# Antibody substitutions at the BolA-like protein interface

The target was a BolA-like protein from Protostomia.

Target sequence: MQAAIENKLKSLNPAHLDIKDFSDGCGAKFDVFIVSDVFNGKPLLERHRMVNGILSEEIPSIHALTLKTWTTSQWKSSMTSC

Starting antibody Fv, numbered sequentially along each chain: VH: QVQLQESGPGLVKPSETLSLTCTVSGFISPYSFLHWVRQAPGKGLEWLGVIDKTGMTDYNTPFTSRLTISVDTSKNQFSLKLSSVTAADTAVYYCAREDGGGLSHWGQGTLVTVSS VL: EIVLTQSPDFQSVTPKEKVTITCRASQSVLRVLHWYQQKPDQSPKLLIKHASTLLSGIPSRFSGSGSGTDFTLTINSLEAEDAATYYCQQDFNAPHTFGQGTKLEIK

Here is the predicted structure of the unmutated complex.
């Protein structure tokens, strides 16, 4: 499951992709952190719709999916905030 | 077994507010999105906007000042309000559900006529 | 705004023939392009999502292809029930947009 998710999300040319699998006996569970310029100019709703569309075959089998969808600029800003 | 049904007045006077409700029966996934689309008589399809279950929205640009889409998750109901209507807003209005891209489920549509 | 231009606008077709409808986007939508069928006085029906994925219950004579800006819907052997208006749609970027439609009639 995680490899399929990772392979499909590569189509967004991510600058960063981190997938955490915390699946248990109740089903597949993932946290996805993806950074991509494809999100530039898109509000959060449209970014999530894009990821859900790419993962449309996997989502019915996923018990829990959490998304963090950042632009490269947002990621750079987060590294300088301290 | 997802079913969508539009309801609301079929006749609205110019300058007033068009108000429609979409009632969704069946299972609603947290990954589902509800859209409003309209079709003027004899014309093509025009996307109006989208809402998720948390109430986040995105609207087609010409409608951003006149359109409000809202959700009542306790009733599985989605609402459309379009203010300051004119005859150009006469159309069949559809609610439609997106599950992973494309509009997989549509209501039957309701004709709204704007006439004095 | 991404403009979708369909071709042809109208086609009169003999049963059993192959029909091809094209959709051209003004900028790339990757594969985020969907096809709908609408019969008179009915709601649109999703046939194909993401350029080529046929929805459950749609006859196998329907197929889709393309990516980027150029997309094609194909009906391999037209049946009388396929007389309808066909729309392409992109939901890659807001505002989501539809093509102007292609009306198919039976000769």
């Amino acid at each position: 499951m995680q490899a399929a998710i990772e392979n499909k999300l590569k189509s967004l040319n991510p600058a960063h992709l981190d997938i955490k699998d915390f699946s248990d006996g109740c089903g597949a569970k993932f946290d996805v952190f993806i950074v991509s310029d494809v999100f530039n100019g898109k509000p959060l709703l449209e970014r999530h719709r894009m990821v859900n569309g790419i993962l449309s075959e996997e989502i019915p089998s996923i018990h829990a999916l959490t998304l963090k969808t950042w632009t490269t600029s947002q990621w750079k800003s987060s590294m300088t905030s301290c | 077994q997802v079913q969508l049904q539009e309801s609301g007045p079929g006749l609205v006077k110019p300058s007033e507010t068009l108000s429609l409700t979409c009632t969704v029966s069946g299972f609603i996934s947290p990954y589902s999105f509800l859209h409003w689309v309209r079709q003027a008589p004899g014309k093509g399809l025009e996307w109006l906007g989208v809402i998720d279950k948390t109430g986040m929205t995105d609207y087609n640009t010409p409608f951003t000042s006149r359109l409000t889409i809202s959700v009542d998750t306790s009733k599985n109901q989605f609402s459309l309000k379009l203010s300051s209507v004119t005859a150009a807003d006469t159309a069949v209005y559809y609610c439609a559900r997106e599950d992973g891209g494309g509009l997989s489920h549509w209501g039957q549509g309701t004709l709204v006529t704007v006439s004095s | 705004e991404i403009v979708l231009t369909q071709s042809p606008d109208f086609q009169s077709v003999t049963p059993k023939e192959k029909v091809t409808i094209t959709c051209r986007a003004s900028q790339s939508v990757l594969r985020v392009l969907h096809w709908y069928q609408q019969k008179p006085d009915q709601s649109p029906k999703l046939l194909i999502k993401h350029a080529s994925t046929l929805l459950s219950g749609i006859p196998s004579r329907f197929s889709g292809s393309g990516s980027g800006t150029d997309f094609t819907l194909t009906i391999n052997s037209l049946e009388a029930e396929d007389a309808a208006t066909y729309y392409c749609q992109q939901d890659f970027n807001a505002p989501h947009t539809f093509g102007q439609g292609t009306k198919l009639e039976i000769k």

All structures and binding outcomes here were computed predictions, not measurements.

## Around the target helix from L45 to G53

Step 1 combined heavy H35Y and heavy V50H, and the predicted verdict for binding was severe impairment. Heavy H35 had grazed target R49, and heavy V50 had lain just within reach of target L45, E46 and R49. The variant could not be placed reliably, so its contacts were unknown. Both replacements were larger and may have crowded the helix, but neither could be blamed individually.

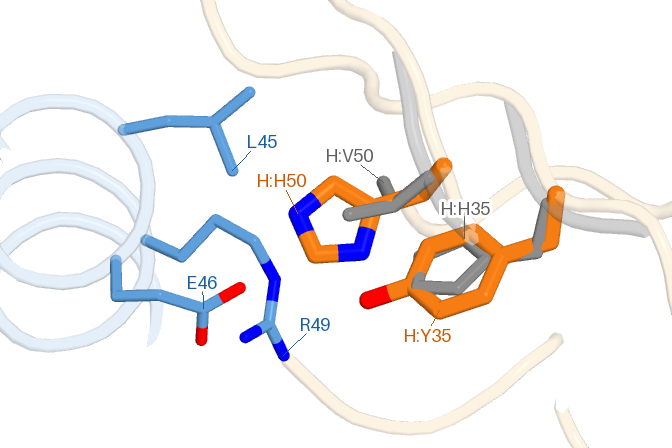
Heavy V50H and H35Y, overlaid on the parent pose near target L45, E46 and R49, with old side chains gray, new ones orange and target residues blue. These views use one predicted model apiece and draw its polar contacts as dashes; the text counts only contacts that most of the models share.

In step 2, light H50Y was likely a wash for predicted binding. Histidine and tyrosine at this CDR-L2 position both rested against target G53. Glycine leaves a flat patch on a helix, which either ring could apparently cover. The parent sequence kept histidine.

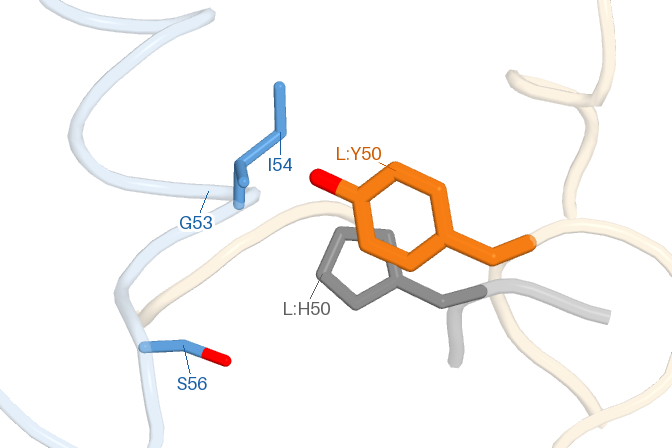
Light H50Y beside target G53, I54 and S56.

Step 3 tried heavy M56L, which, put simply, was predicted to leave the binder sticking about as before. In CDR-H2, methionine had lain against target L44 and L45, whereas leucine reached only L45. The contact with target L44 therefore seemed to matter little. The substitution was not kept.

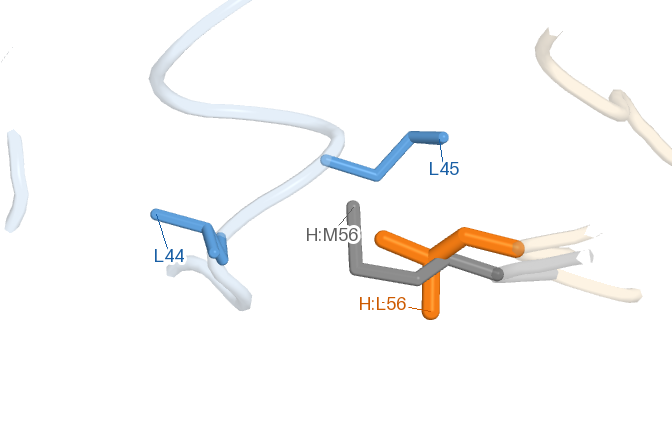
Heavy M56L beside target L44 and L45.

Step 4 paired heavy M56L with light N93L, and together they appeared to compromise modelled binding. Light N93, in CDR-L3, had hydrogen-bonded to target K42, which a leucine side chain cannot do. The variant's placement was uncertain, but since heavy M56L alone had been neutral, losing that polar contact was the likelier cause. Both were dropped.

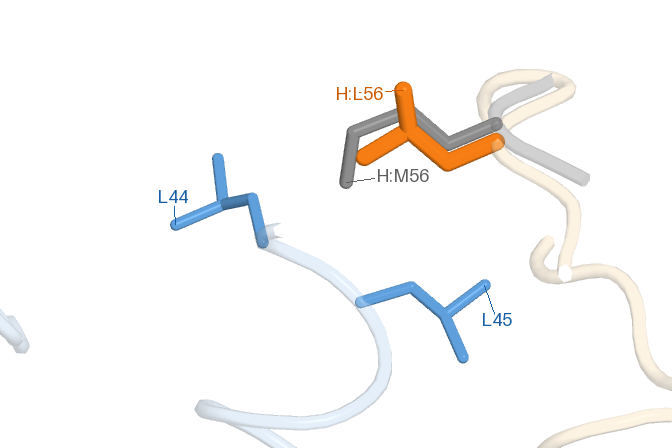
Heavy M56L, one of the paired substitutions, with target L44 and L45.

Following heavy F33D and heavy E98W in step 5, the binder was expected to bind far more weakly. Heavy F33 in CDR-H1 and heavy E98 in CDR-H3 had both pressed against target R49, with the glutamate also forming a salt bridge. No dependable bound arrangement emerged for the variant. Replacing both of these partners probably dismantled the site that held the arginine, although their shares could not be separated.

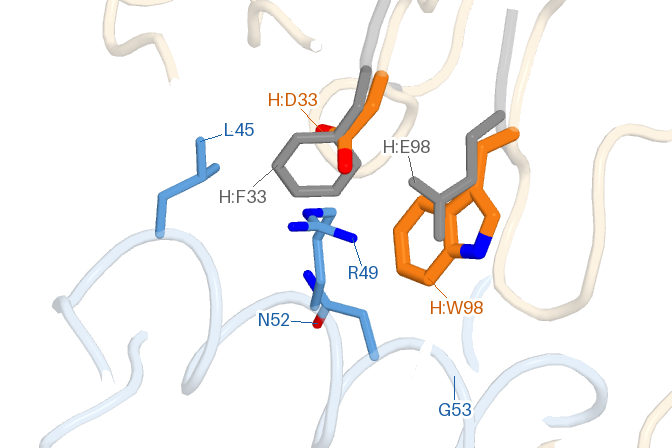
Heavy E98W and F33D with target L45, R49, N52 and G53.

## The loops facing target E46, R49 and N52

When light A94S was introduced in step 6, the computed verdict was improvement. Alanine and serine at this CDR-L3 position both sat against target E46, and heavy D58 now also made close contact with that glutamate despite their like charges. A small hydroxyl-bearing residue may suit a carboxylate neighbor better, but no new hydrogen bond appeared, so the contacts did not fully explain the gain. Light S94 entered the parent sequence.

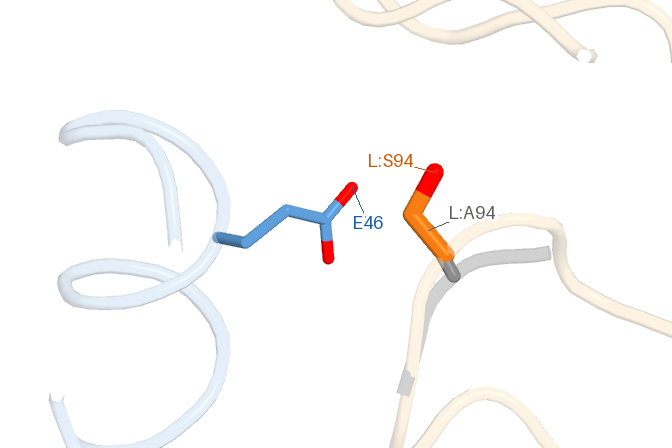
Light A94S beside target E46.

In step 7, heavy T57S with heavy E98D was likely a setback for predicted binding. Heavy position 57 only brushed target L45 with either side chain. Heavy D98 kept the salt bridge to target R49 but no longer lay snugly against it, and the backbone hydrogen bond between light D91 and that arginine disappeared. Aspartate is one methylene shorter than glutamate, suggesting that reach mattered as well as charge, although neither substitution was tested alone. The pair was set aside.

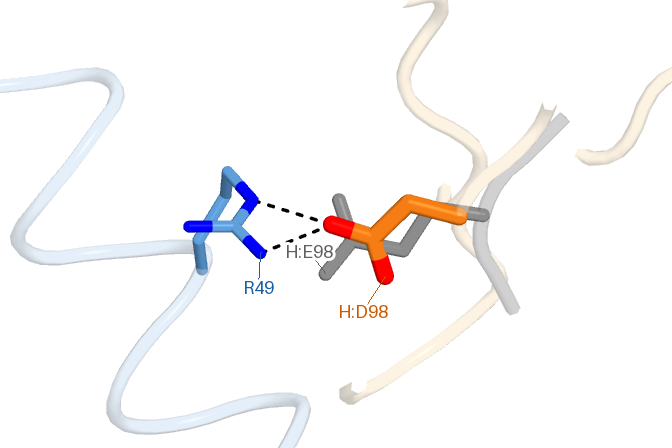
Heavy E98D beside target R49.

Put simply, heavy F33Y in step 8 made the binder stick far more tightly in the prediction. Tyrosine preserved the contacts that phenylalanine made with target L45 and R49 in the parent, and added a hydrogen bond to target N52. Heavy Y31 also settled against target N52, while the framework residue light K49 gained a hydrogen bond to target S56. The added hydroxyl seemed to anchor the loop farther along the helix without sacrificing the ring's packing. Heavy Y33 was carried forward.

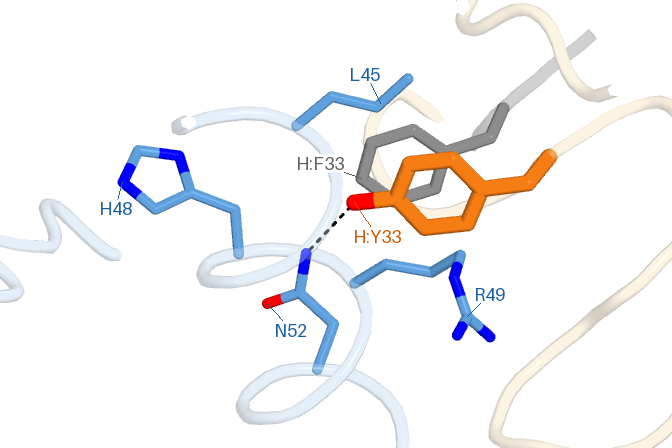
Heavy F33Y among target L45, H48, R49 and N52.

In step 9, heavy T57Y appeared neutral for computed binding. Threonine had only skimmed target L45, and the much larger tyrosine did no more. Extra bulk at this CDR-H2 position found no additional target surface, and threonine stayed.

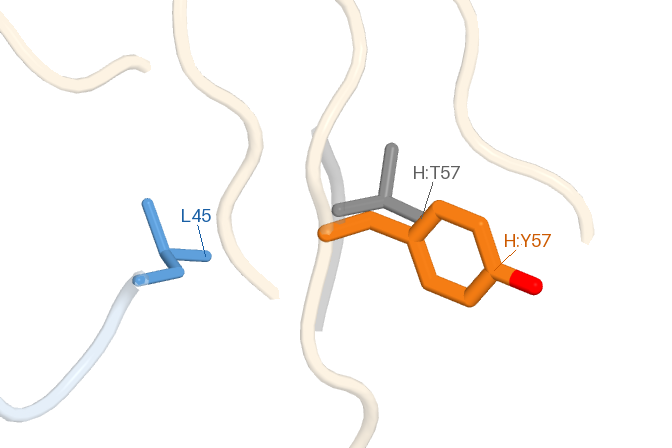
Heavy T57Y near target L45.

Following light H96W in step 10, the binder was predicted to bind much more weakly. The CDR-L3 histidine had hydrogen-bonded to both target E46 and R49. Tryptophan leaned against the arginine but made neither bond, and heavy D58 lost its packing against target E46. This site seemed to need compact, well-placed polar atoms, for which a broader ring was a poor exchange. The parent sequence was unchanged.

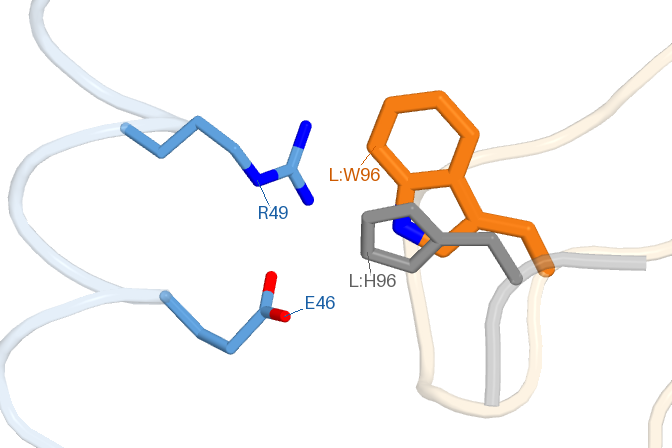
Light H96W with target E46 and R49.

With light D91L introduced in step 11, the modelled verdict was impairment. The CDR-L3 aspartate had engaged target R49 through packing, a salt bridge and a backbone hydrogen bond. Leucine retained only the backbone bond, and light H50 also lost its contact with target G53. A hydrocarbon side chain cannot balance the arginine's positive charge, which plausibly accounted for the decline. Aspartate was retained.

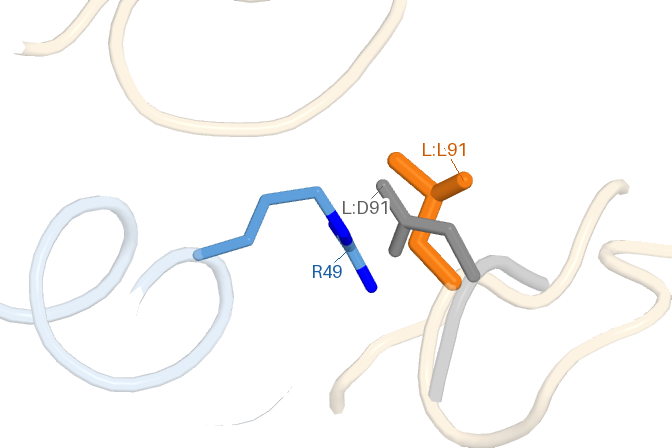
Light D91L beside target R49.

## CDR-L1 and CDR-H2

Step 12 combined light R31F and light V32F, likely an improvement in predicted binding. Neither original CDR-L1 residue had touched the target consistently. Light F31 now rested on target S11 and I54, while light F32 reached target L12, M50 and I54. Across the interface, heavy Y31 regained a contact with target L65 seen in the starting design. The rings appeared to extend the interface over a largely nonpolar helical patch, though this step alone could not divide the credit. Both joined the parent sequence.

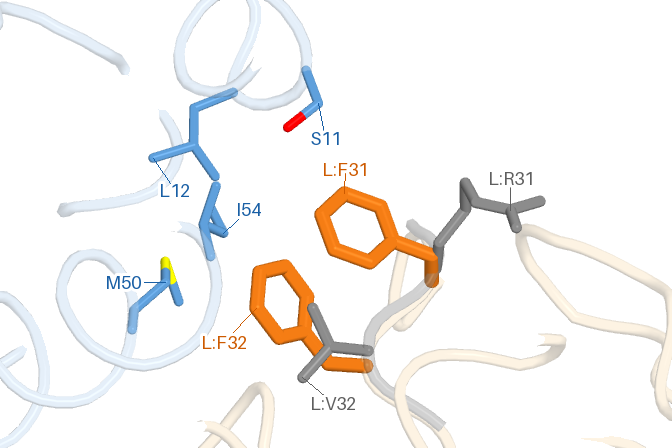
Light V32F and R31F with target S11, L12, M50 and I54.

Step 13 tried heavy T57I, which in plain terms was expected to leave the binder holding on about as before. Isoleucine, like threonine, made only glancing contact with target L45. Together with the tyrosine result, this suggested that the position was too peripheral for size or polarity to count for much. It was not adopted.

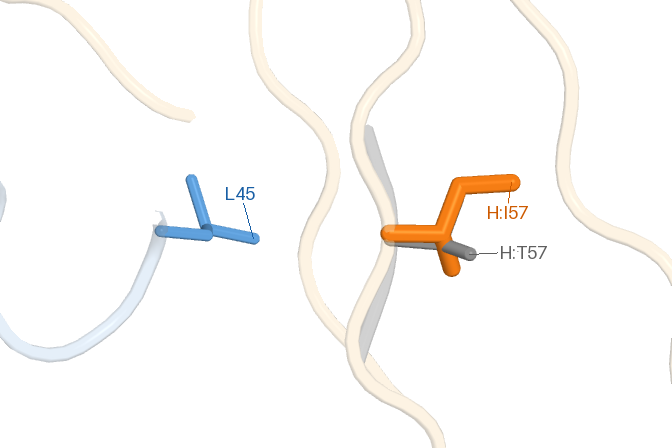
Heavy T57I near target L45.

According to the prediction, heavy T54S in step 14 appeared to be neutral. Neither threonine nor serine at this CDR-H2 position made lasting contact with the target, so removing a methyl group had little to disturb. The parent sequence kept threonine.

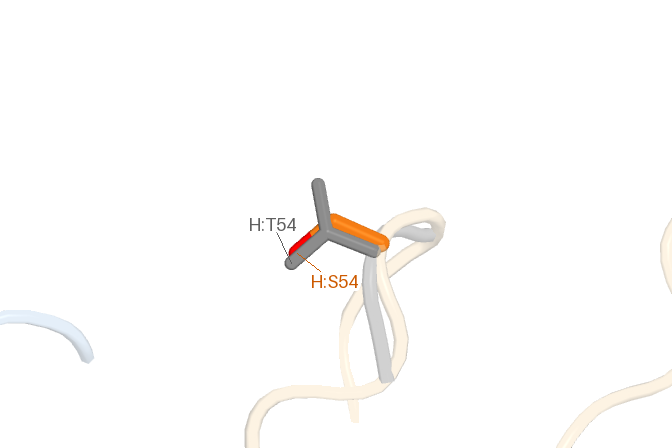
Heavy T54S, with no target residue close enough to be drawn.

## CDR-H1 and CDR-L1

Following heavy Y33Q in step 15, modelled binding was far weaker. Glutamine still lay against target R49 but lacked tyrosine's contact with target L45 and its hydrogen bond to target N52. Packing was also lost between heavy D58 and target E46, and between light F92 and target V38. A flexible amide apparently could not replace a rigid ring that both covered the helix and positioned a hydroxyl.

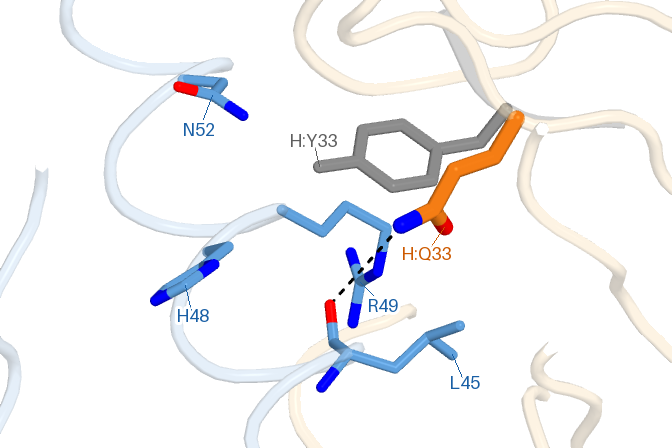
Heavy Y33Q among target L45, H48, R49 and N52.

When heavy Y33N was introduced in step 16, the predicted verdict was impairment. Asparagine likewise kept only the contact with target R49, and this time heavy Y31 came away from target L65. The result again pointed to the value of the ring and its hydroxyl. The penalty was smaller than with glutamine, a difference the contacts at this position did not explain. Tyrosine remained in the parent sequence.

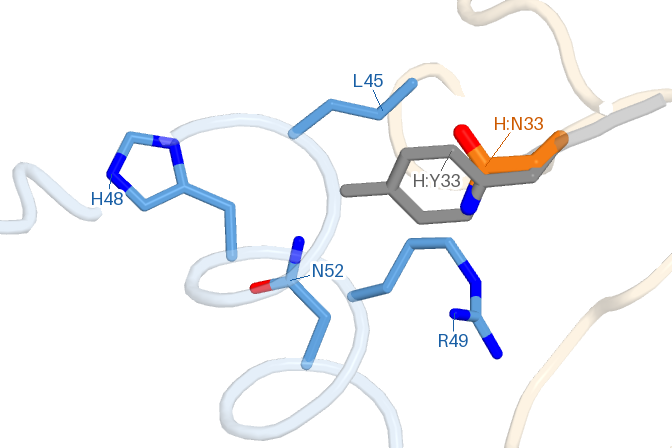
Heavy Y33N among target L45, H48, R49 and N52.

In step 17, light F31E was likely a wash for computed binding. Phenylalanine had covered target S11 and I54, whereas glutamate merely grazed S11. That this loss cost so little suggested that light F32 supplied most of the gain in step 12, although removing light R31 could also have helped. The parent sequence kept light F31.

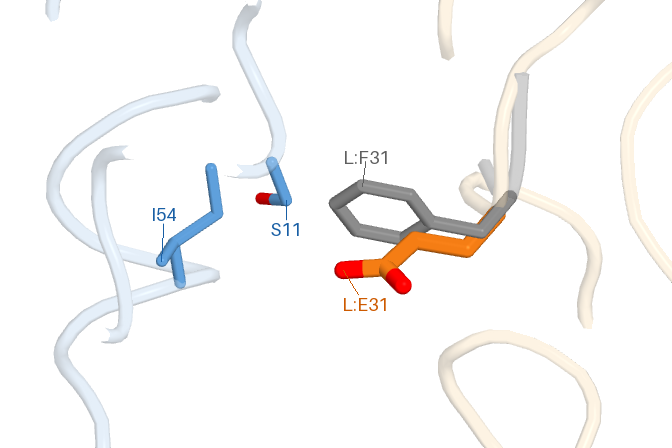
Light F31E beside target S11 and I54.

## The whole interface

The best design carried heavy F33Y and light R31F, V32F and A94S, and it ranked far above the starting design in predicted binding.

Final sequence: VH: QVQLQESGPGLVKPSETLSLTCTVSGFISPYSYLHWVRQAPGKGLEWLGVIDKTGMTDYNTPFTSRLTISVDTSKNQFSLKLSSVTAADTAVYYCAREDGGGLSHWGQGTLVTVSS VL: EIVLTQSPDFQSVTPKEKVTITCRASQSVLFFLHWYQQKPDQSPKLLIKHASTLLSGIPSRFSGSGSGTDFTLTINSLEAEDAATYYCQQDFNSPHTFGQGTKLEIK

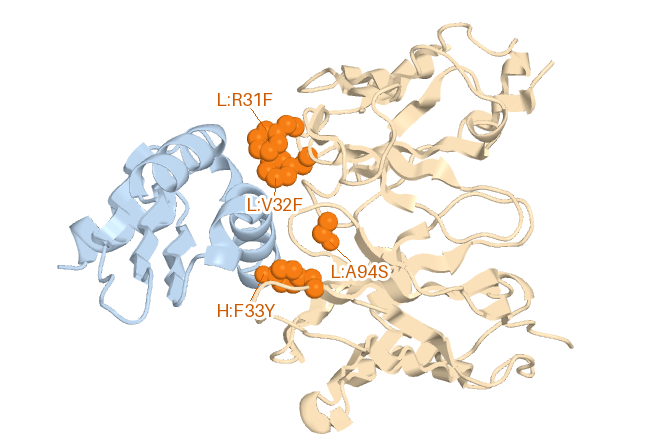
The whole final complex, with the target pale blue, the binder pale orange and the side chains that differ from the start as orange spheres.

The predictions favored a binder built around target R49, with acidic side chains at heavy 98 and light 91 and a histidine at light 96 bonding to both target E46 and R49. At heavy 33 they favored tyrosine, whose ring covered target L45 and R49 while its hydroxyl could reach target N52. Around that core, they preferred serine to alanine at light 94, probably a polar partner for target K42 at light 93, and probably a large nonpolar side chain at light 32 facing target L12, M50 and I54.

Heavy 54, 56 and 57 and light 31 and 50 tolerated the single substitutions tried, without benefit. The predictions disfavored amides at heavy 33, leucine at light 91 and tryptophan at light 96. On the less certain evidence of paired substitutions, they also argued against shortening or neutralizing the glutamate at heavy 98, and against adding bulk at heavy 35 and 50, close to target R49.